# Side-chain swaps in a nanobody directed at a bacterial response regulator

The target is a response regulator from *Plastoroseomonas hellenica*, possibly a single domain of the full protein. The binder is a 125-residue nanobody.

Target sequence: MDKKAAVLVVEDEWPIAEMIAHILRRLGYEVLGEAPSVRVAMDMIDGGPDLALLDIQLGRETSYPVADELARRGIPFAFVTSYSRQDLPERFARCLLLSKPFGERALQGLLNELQQARLTGSAGA

Starting nanobody: EVQLVESGGGLVEAGGSLRLSCVASGLTFSDYSMAWFRQVPGQEREFVSHIQSAGGRTYYADSVKGRFTISRDNAKNAMYLQMNELKPDDTAVYYCAAARGPVWRPRRPYEYDFWGQGTQVTVSS

Folding the sequences together gives this model.
Amino acid sequence: MDKKAAVLVVEDEWPIAEMIAHILRRLGYEVLGEAPSVRVAMDMIDGGPDLALLDIQLGRETSYPVADELARRGIPFAFVTSYSRQDLPERFARCLLLSKPFGERALQGLLNELQQARLTGSAGA
Amino acid sequence: EVQLVESGGGLVEAGGSLRLSCVASGLTFSDYSMAWFRQVPGQEREFVSHIQSAGGRTYYADSVKGRFTISRDNAKNAMYLQMNELKPDDTAVYYCAAARGPVWRPRRPYEYDFWGQGTQVTVSS
């Protein structure tokens, strides 16, 4: 069975992470992993995700270091979060963001944009 | 104050080549994604190419793929567009644009915060 892309889900609330993973699989994506912390997410990035979905608040820390590493590696990502766009550091002002709470259609639209960014872009040579 | 200054435009015969440069000041260049857009009078600005702030990922309009190459030199605070196999349809004012951090919708002009004044490229038949 062909998968669209391998997606890393960074979310510390297990039921939300599982809901996102179920939607991803229904839409034909592979779930690379579900990371509840920055440390676990950084380890999973080495597994080579094609895309990532990040909550911002992970317990007492934020996912911003994960976002910085994904950007460094050229891996498209979006925030899925209760934060507003105005709360984002300036360096992430133009990132894709989906507000919690969200429906499956909204997540599908976000994923379509990320997949478009991956497929129409070229990795550095 | 941020400034983007394009250069390298001019008149060239069809089939020829030009190299555009955009030199940036007033910003930490390595933090910025950079793009080229072009505009013909009476038309909306058209996306040409984009290079992310990190990771080396590039994007091209279908009409220029294989002919144009975007690059950047962070040590010189410069972005370049190598334009080969130029066609009369490439005639336009070419604009440099910049946005802080990664941009996953690079074809949309509203994603960019800073713009240069443009450089004219004219391709004669």

The site spans the target's Ala71 to Phe77, Glu90 to Leu96, and the C-terminal stretch from Glu113 onward. The nanobody meets it with CDR2 and CDR3, and both chains are numbered sequentially. All structures and outcomes here are plausible computational predictions, unconfirmed by measurement.

Each variant is built on and compared with the current lead, initially the starting nanobody. Swapped residues always belong to the binder, and the residues they touch belong to the target.

## Alanine in place of Arg57

Arg57, in CDR2, hydrogen-bonds to the backbone of Gly74 and Arg118 and rests against Gly121. With alanine here, predicted binding is greatly reduced. No reliable complex emerges, probably because a methyl group is too short to fill the space arginine occupies.

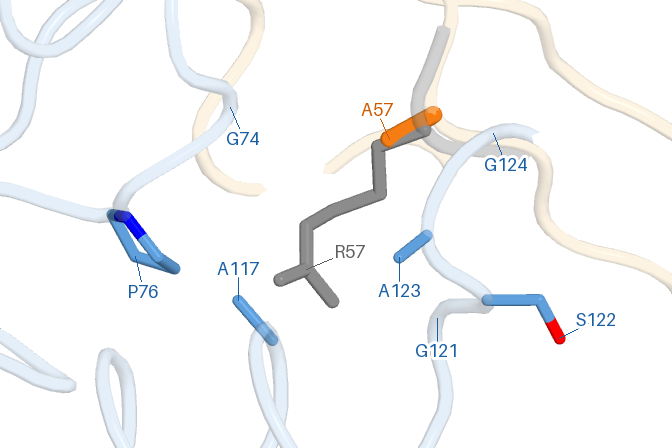
Alanine in place of Arg57, overlaid on the earlier pose near Gly74 and Gly121, with the old side chain gray, the new one orange and target residues blue. The close-ups each come from a single predicted structure, whose polar contacts are dashed; the text counts only contacts that most of the models share.

## Histidine in place of Tyr59

Tyr59, also in CDR2, lies against Ala117, Thr120 and Gly121 and hydrogen-bonds to the Ala117 backbone. The histidine variant is predicted to bind far worse. Its placement is uncertain; the shorter ring may not reach the backbone as tyrosine's hydroxyl does.

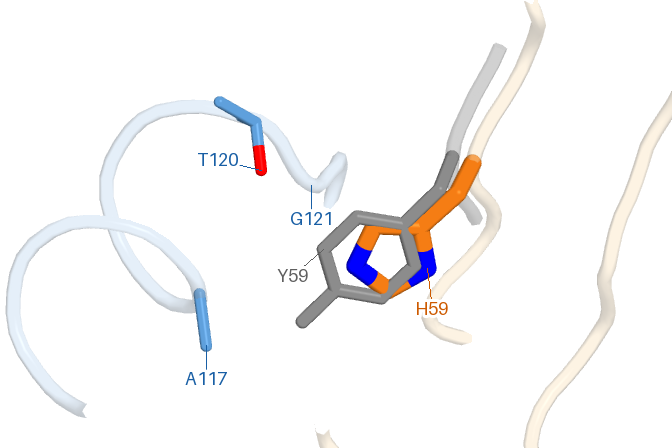
Histidine in place of Tyr59, beside Ala117, Thr120 and Gly121.

## Phenylalanine in place of Tyr110, valine in place of Glu111

In CDR3, Tyr110 only grazes Arg94, while Glu111 hydrogen-bonds to it through the binder's main chain. Together the swaps are predicted to weaken binding sharply. The model finds no convincing arrangement. Removing a negative charge near Arg94 could contribute, but the swaps cannot be judged separately.

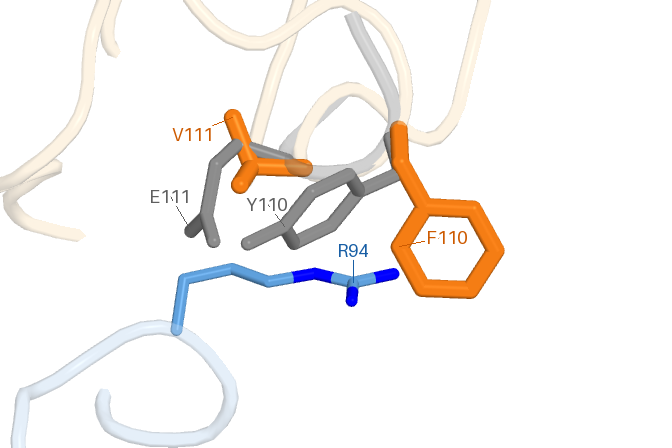
Phenylalanine in place of Tyr110 and valine in place of Glu111, overlaid on the earlier pose beside Arg94.

## Proline in place of Gly101

Gly101 sits in CDR3, in marginal contact with Arg91. Proline greatly reduces predicted binding and leaves the docking unresolved. So faint a contact explains little; the loop may need a backbone shape that proline's ring forbids.

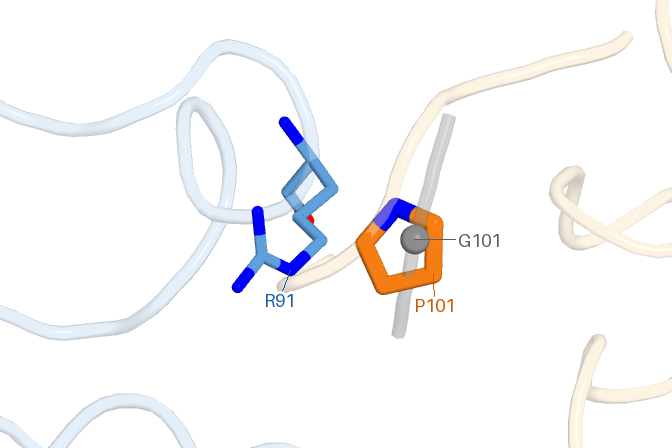
Proline in place of Gly101, overlaid on the earlier pose beside Arg91.

## Glycine in place of Arg100, tyrosine in place of Arg108

Of these CDR3 arginines, Arg100 lies against Glu90 in a salt bridge, and Arg108 just brushes Glu113. The variant is predicted to bind much worse, with no dependable pose. Lost positive charge or a looser loop might be responsible, though neither swap is isolated.

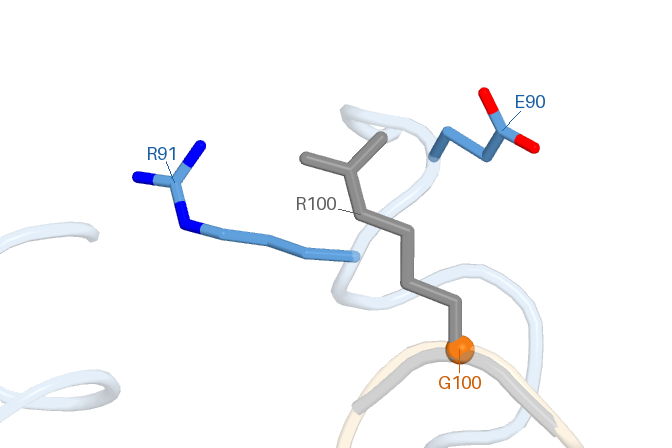
Glycine in place of Arg100, overlaid on the earlier pose near Glu90 and Arg91.

## Phenylalanine in place of Tyr59

This swap keeps the ring that covers Ala117, Thr120 and Gly121 but removes the hydroxyl bonded to the Ala117 backbone. Predicted binding is severely reduced, and no trustworthy complex forms. Taken with the histidine result, this suggests that the position needs a hydrogen-bond donor at tyrosine's full reach.

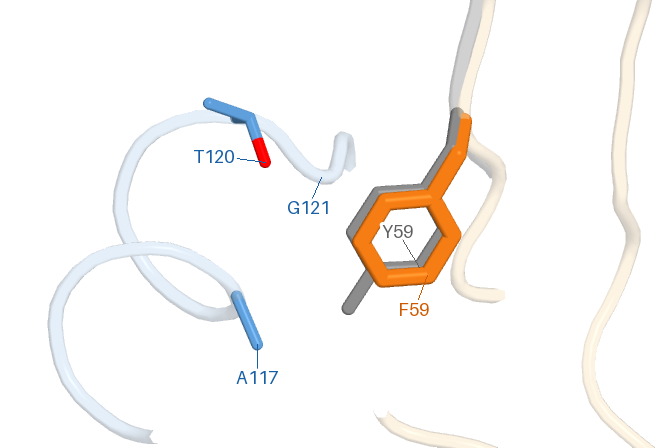
Phenylalanine in place of Tyr59, beside Ala117, Thr120 and Gly121.

## Isoleucine in place of Trp104, threonine in place of Arg107

Trp104 of CDR3 covers a hydrophobic patch formed by Ile75, Pro76, Phe77, Leu96 and Ala117, whereas Arg107 scarcely meets Thr120. The pair of swaps is predicted to weaken binding greatly. The model cannot place this variant with confidence. Losing the broad indole is the likelier cause, although threonine may share responsibility.

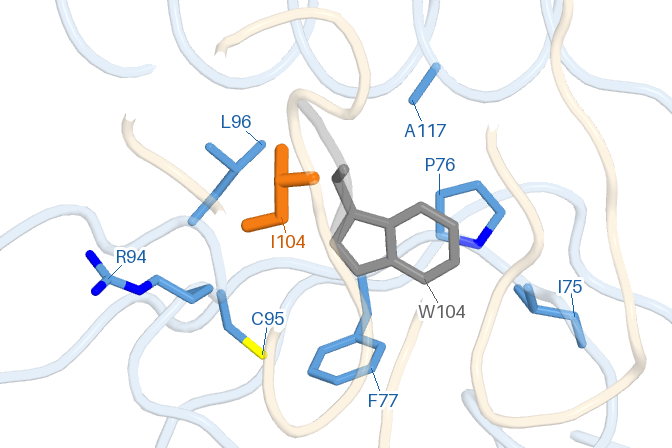
Isoleucine in place of Trp104, overlaid on the earlier pose among Ile75, Pro76, Phe77, Leu96 and Ala117.

## Lysine in place of Arg108, asparagine in place of Tyr110

Both original residues are peripheral, Arg108 skimming Glu113 and Tyr110 skimming Arg94. Predicted binding is improved, and this variant becomes the current lead. Lys108 makes no persistent contact, while the main chain of Asn110 hydrogen-bonds to Arg94. A smaller residue may let the loop settle closer, but the gain belongs to the pair.

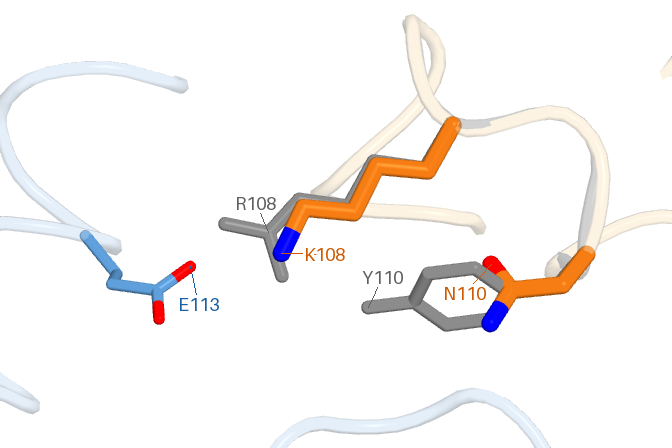
Lysine in place of Arg108 and asparagine in place of Tyr110, with the target's Glu113.

## Serine in place of Asn110, tryptophan in place of Glu111

In the current lead, both residues hydrogen-bond to Arg94 through their main chain. The variant is predicted to bind far worse. Trp111 keeps its bond and leans on Arg94, but Ser110 loses steady contact, and the binder's Trp104 leaves Leu96. The pair appears to displace CDR3, at a cost the added packing does not offset.

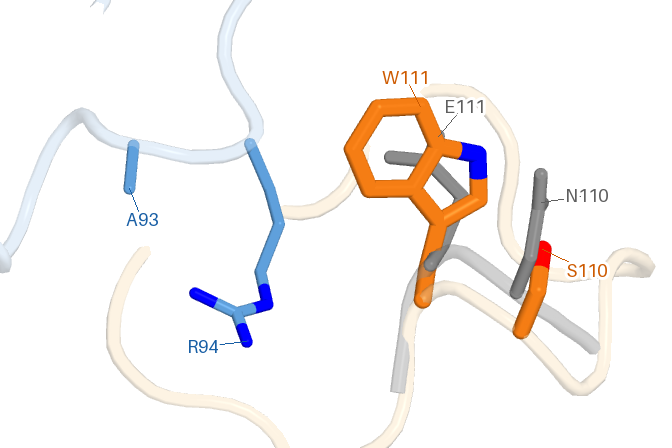
Serine in place of Asn110 and tryptophan in place of Glu111, near Ala93 and Arg94.

## Aspartate in place of Gly55

Gly55, in CDR2, forms a backbone-to-backbone hydrogen bond with Arg72. Aspartate is predicted to weaken binding substantially. It rests on Gly74, and the Arg72 bond disappears. The binder's Arg57 gains contact with Ser122 but loses its bond to Arg118, while the binder's Pro102 leaves Phe77. A carboxylate may be hard to accommodate here, despite the target's nearby arginines.

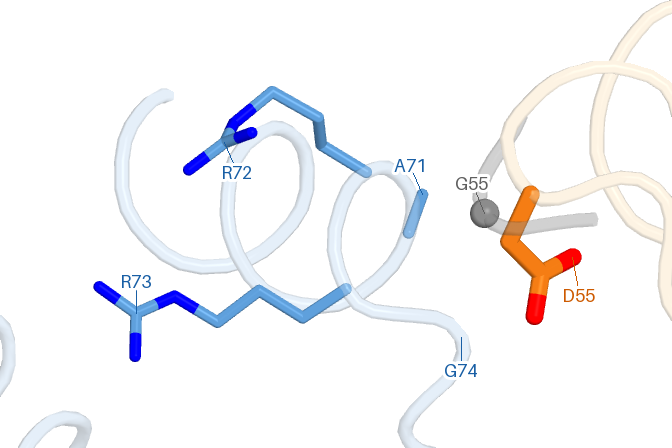
Aspartate in place of Gly55, beside Ala71, Arg72, Arg73 and Gly74.

## Serine in place of Gly55

The same glycine, bonded to the Arg72 backbone, now receives a small neutral side chain. Serine is predicted to strengthen binding, and it joins Lys108 and Asn110 in the current lead.

Ser55 only lightly touches Ala71 to Gly74 and Gly124, so the benefit is probably indirect. The binder's Arg57 shifts a hydrogen bond from Gly74 to Gly121 and gains contact with Ser122, and its Trp104 reaches Gly74. Both the Arg72 bond and the salt bridge from the binder's Arg100 to Glu90 are lost, suggesting that neither is essential.

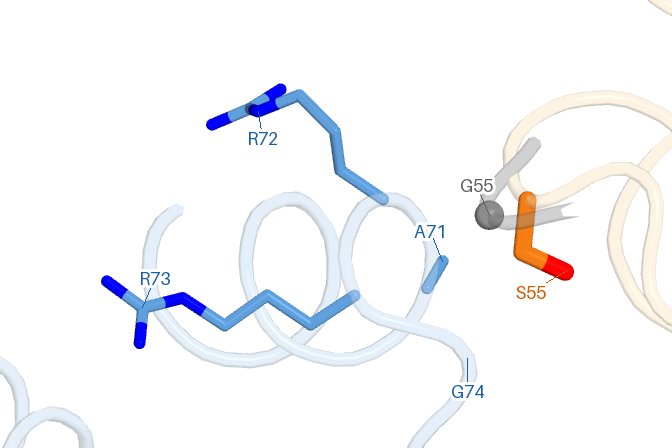
Serine in place of Gly55, beside Ala71, Arg72, Arg73 and Gly74.

## Serine in place of Arg57

Arg57 now hydrogen-bonds to the backbone of Arg118 and Gly121 and lies along Gly121 and Ser122. With serine, predicted binding is greatly reduced, although the binder's Arg100 regains its salt bridge. Ser57 makes only glancing contact with Gly74 and Ser122 to Gly124. Like alanine, it seems too small.

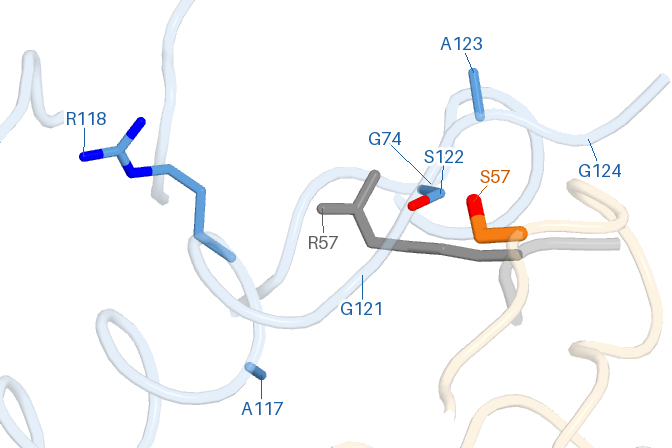
Serine in place of Arg57, near Gly74, Arg118, Gly121 and Ser122.

## Leucine in place of Arg57

This swap exchanges the arginine, with its bonds to Arg118 and Gly121, for a bulky nonpolar residue. Predicted binding is essentially unchanged, and the current lead keeps arginine. Leu57 nestles against Gly74 and Ser122, and the binder's Arg100 again pairs with Glu90. Packing can apparently stand in for the hydrogen bonds, so bulk may matter more than charge.

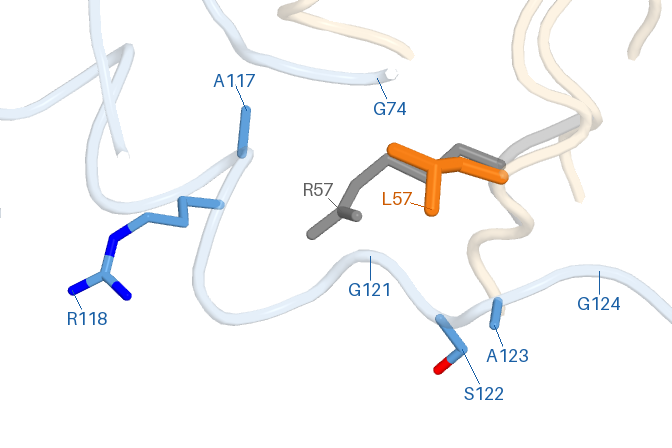
Leucine in place of Arg57, near Gly74, Arg118, Gly121 and Ser122.

## Lysine in place of Arg57, leucine in place of Tyr59

Arg57 and Tyr59 together grip the stretch from Ala117 to Ser122 through packing and hydrogen bonds. The variant is predicted to bind much worse and adopts no well-defined pose. Losing tyrosine could suffice, given the other swaps at 59, so lysine's own effect remains unknown.

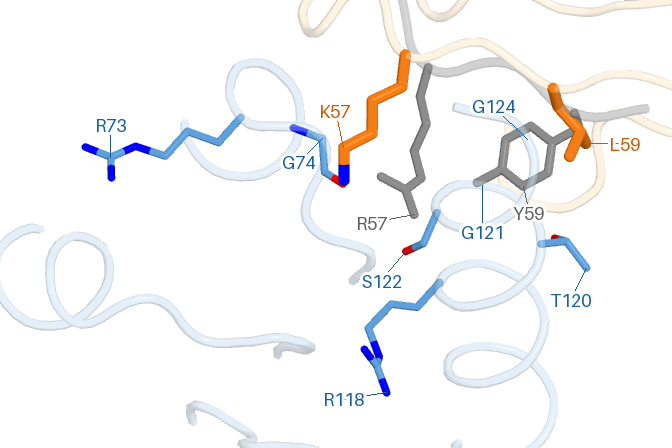
Lysine in place of Arg57 and leucine in place of Tyr59, near Gly74, Arg118, Thr120 and Gly121.

## Glutamate in place of Ser55, aspartate in place of Asn110

Ser55 sits lightly against Ala71 to Gly74 and Gly124, and Asn110 bonds to Arg94 through its main chain. These swaps are predicted to weaken binding sharply. Asp110 retains that bond, while Glu55 grazes Arg72 and Gly124. The binder's Arg57 moves its Gly121 bond back to Gly74 and leaves Ser122. This echoes the poor result with aspartate at 55, although Asp110 may also contribute.

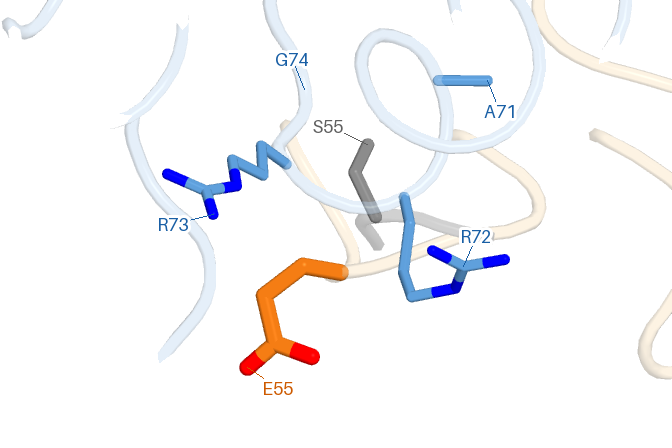
Glutamate in place of Ser55, beside Ala71, Arg72, Arg73 and Gly74.

## The resulting design

The best design carries serine in place of Gly55, lysine in place of Arg108 and asparagine in place of Tyr110. It is predicted to bind far better than the starting nanobody, with moderate confidence in the modelled interface.

Final nanobody: EVQLVESGGGLVEAGGSLRLSCVASGLTFSDYSMAWFRQVPGQEREFVSHIQSASGRTYYADSVKGRFTISRDNAKNAMYLQMNELKPDDTAVYYCAAARGPVWRPRKPNEYDFWGQGTQVTVSS

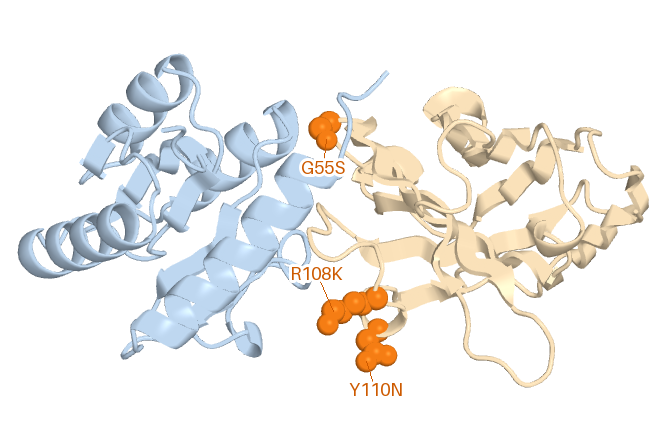
The whole final complex, with the target pale blue, the binder pale orange and side chains that differ from the start as orange spheres.

## What this target wants from a binder

In CDR2, the predictions favor tyrosine at 59, bonded to the target's Ala117 backbone, and a large side chain at 57, either arginine or leucine. Between them, Thr58 pairs its backbone with the target's Ser122. Position 55 does best with small, neutral serine.

In CDR3, the predictions favor keeping the broad Trp104 over the target's Ile75 to Phe77, flanked by Pro102 on Ala71 and Phe77 and by Arg105 on Leu96 and Glu113. The target's Arg94 is held by the main chains of the binder's Asn110 and Glu111 and by a salt bridge from its Asp113. Asn110 is favored in combination with Lys108.

The modelled results argue against small residues at 57, loss of tyrosine at 59, acidic residues at 55 and proline at 101. Replacing Arg100, Trp104 or Glu111 also looks risky, though each is changed only alongside another swap.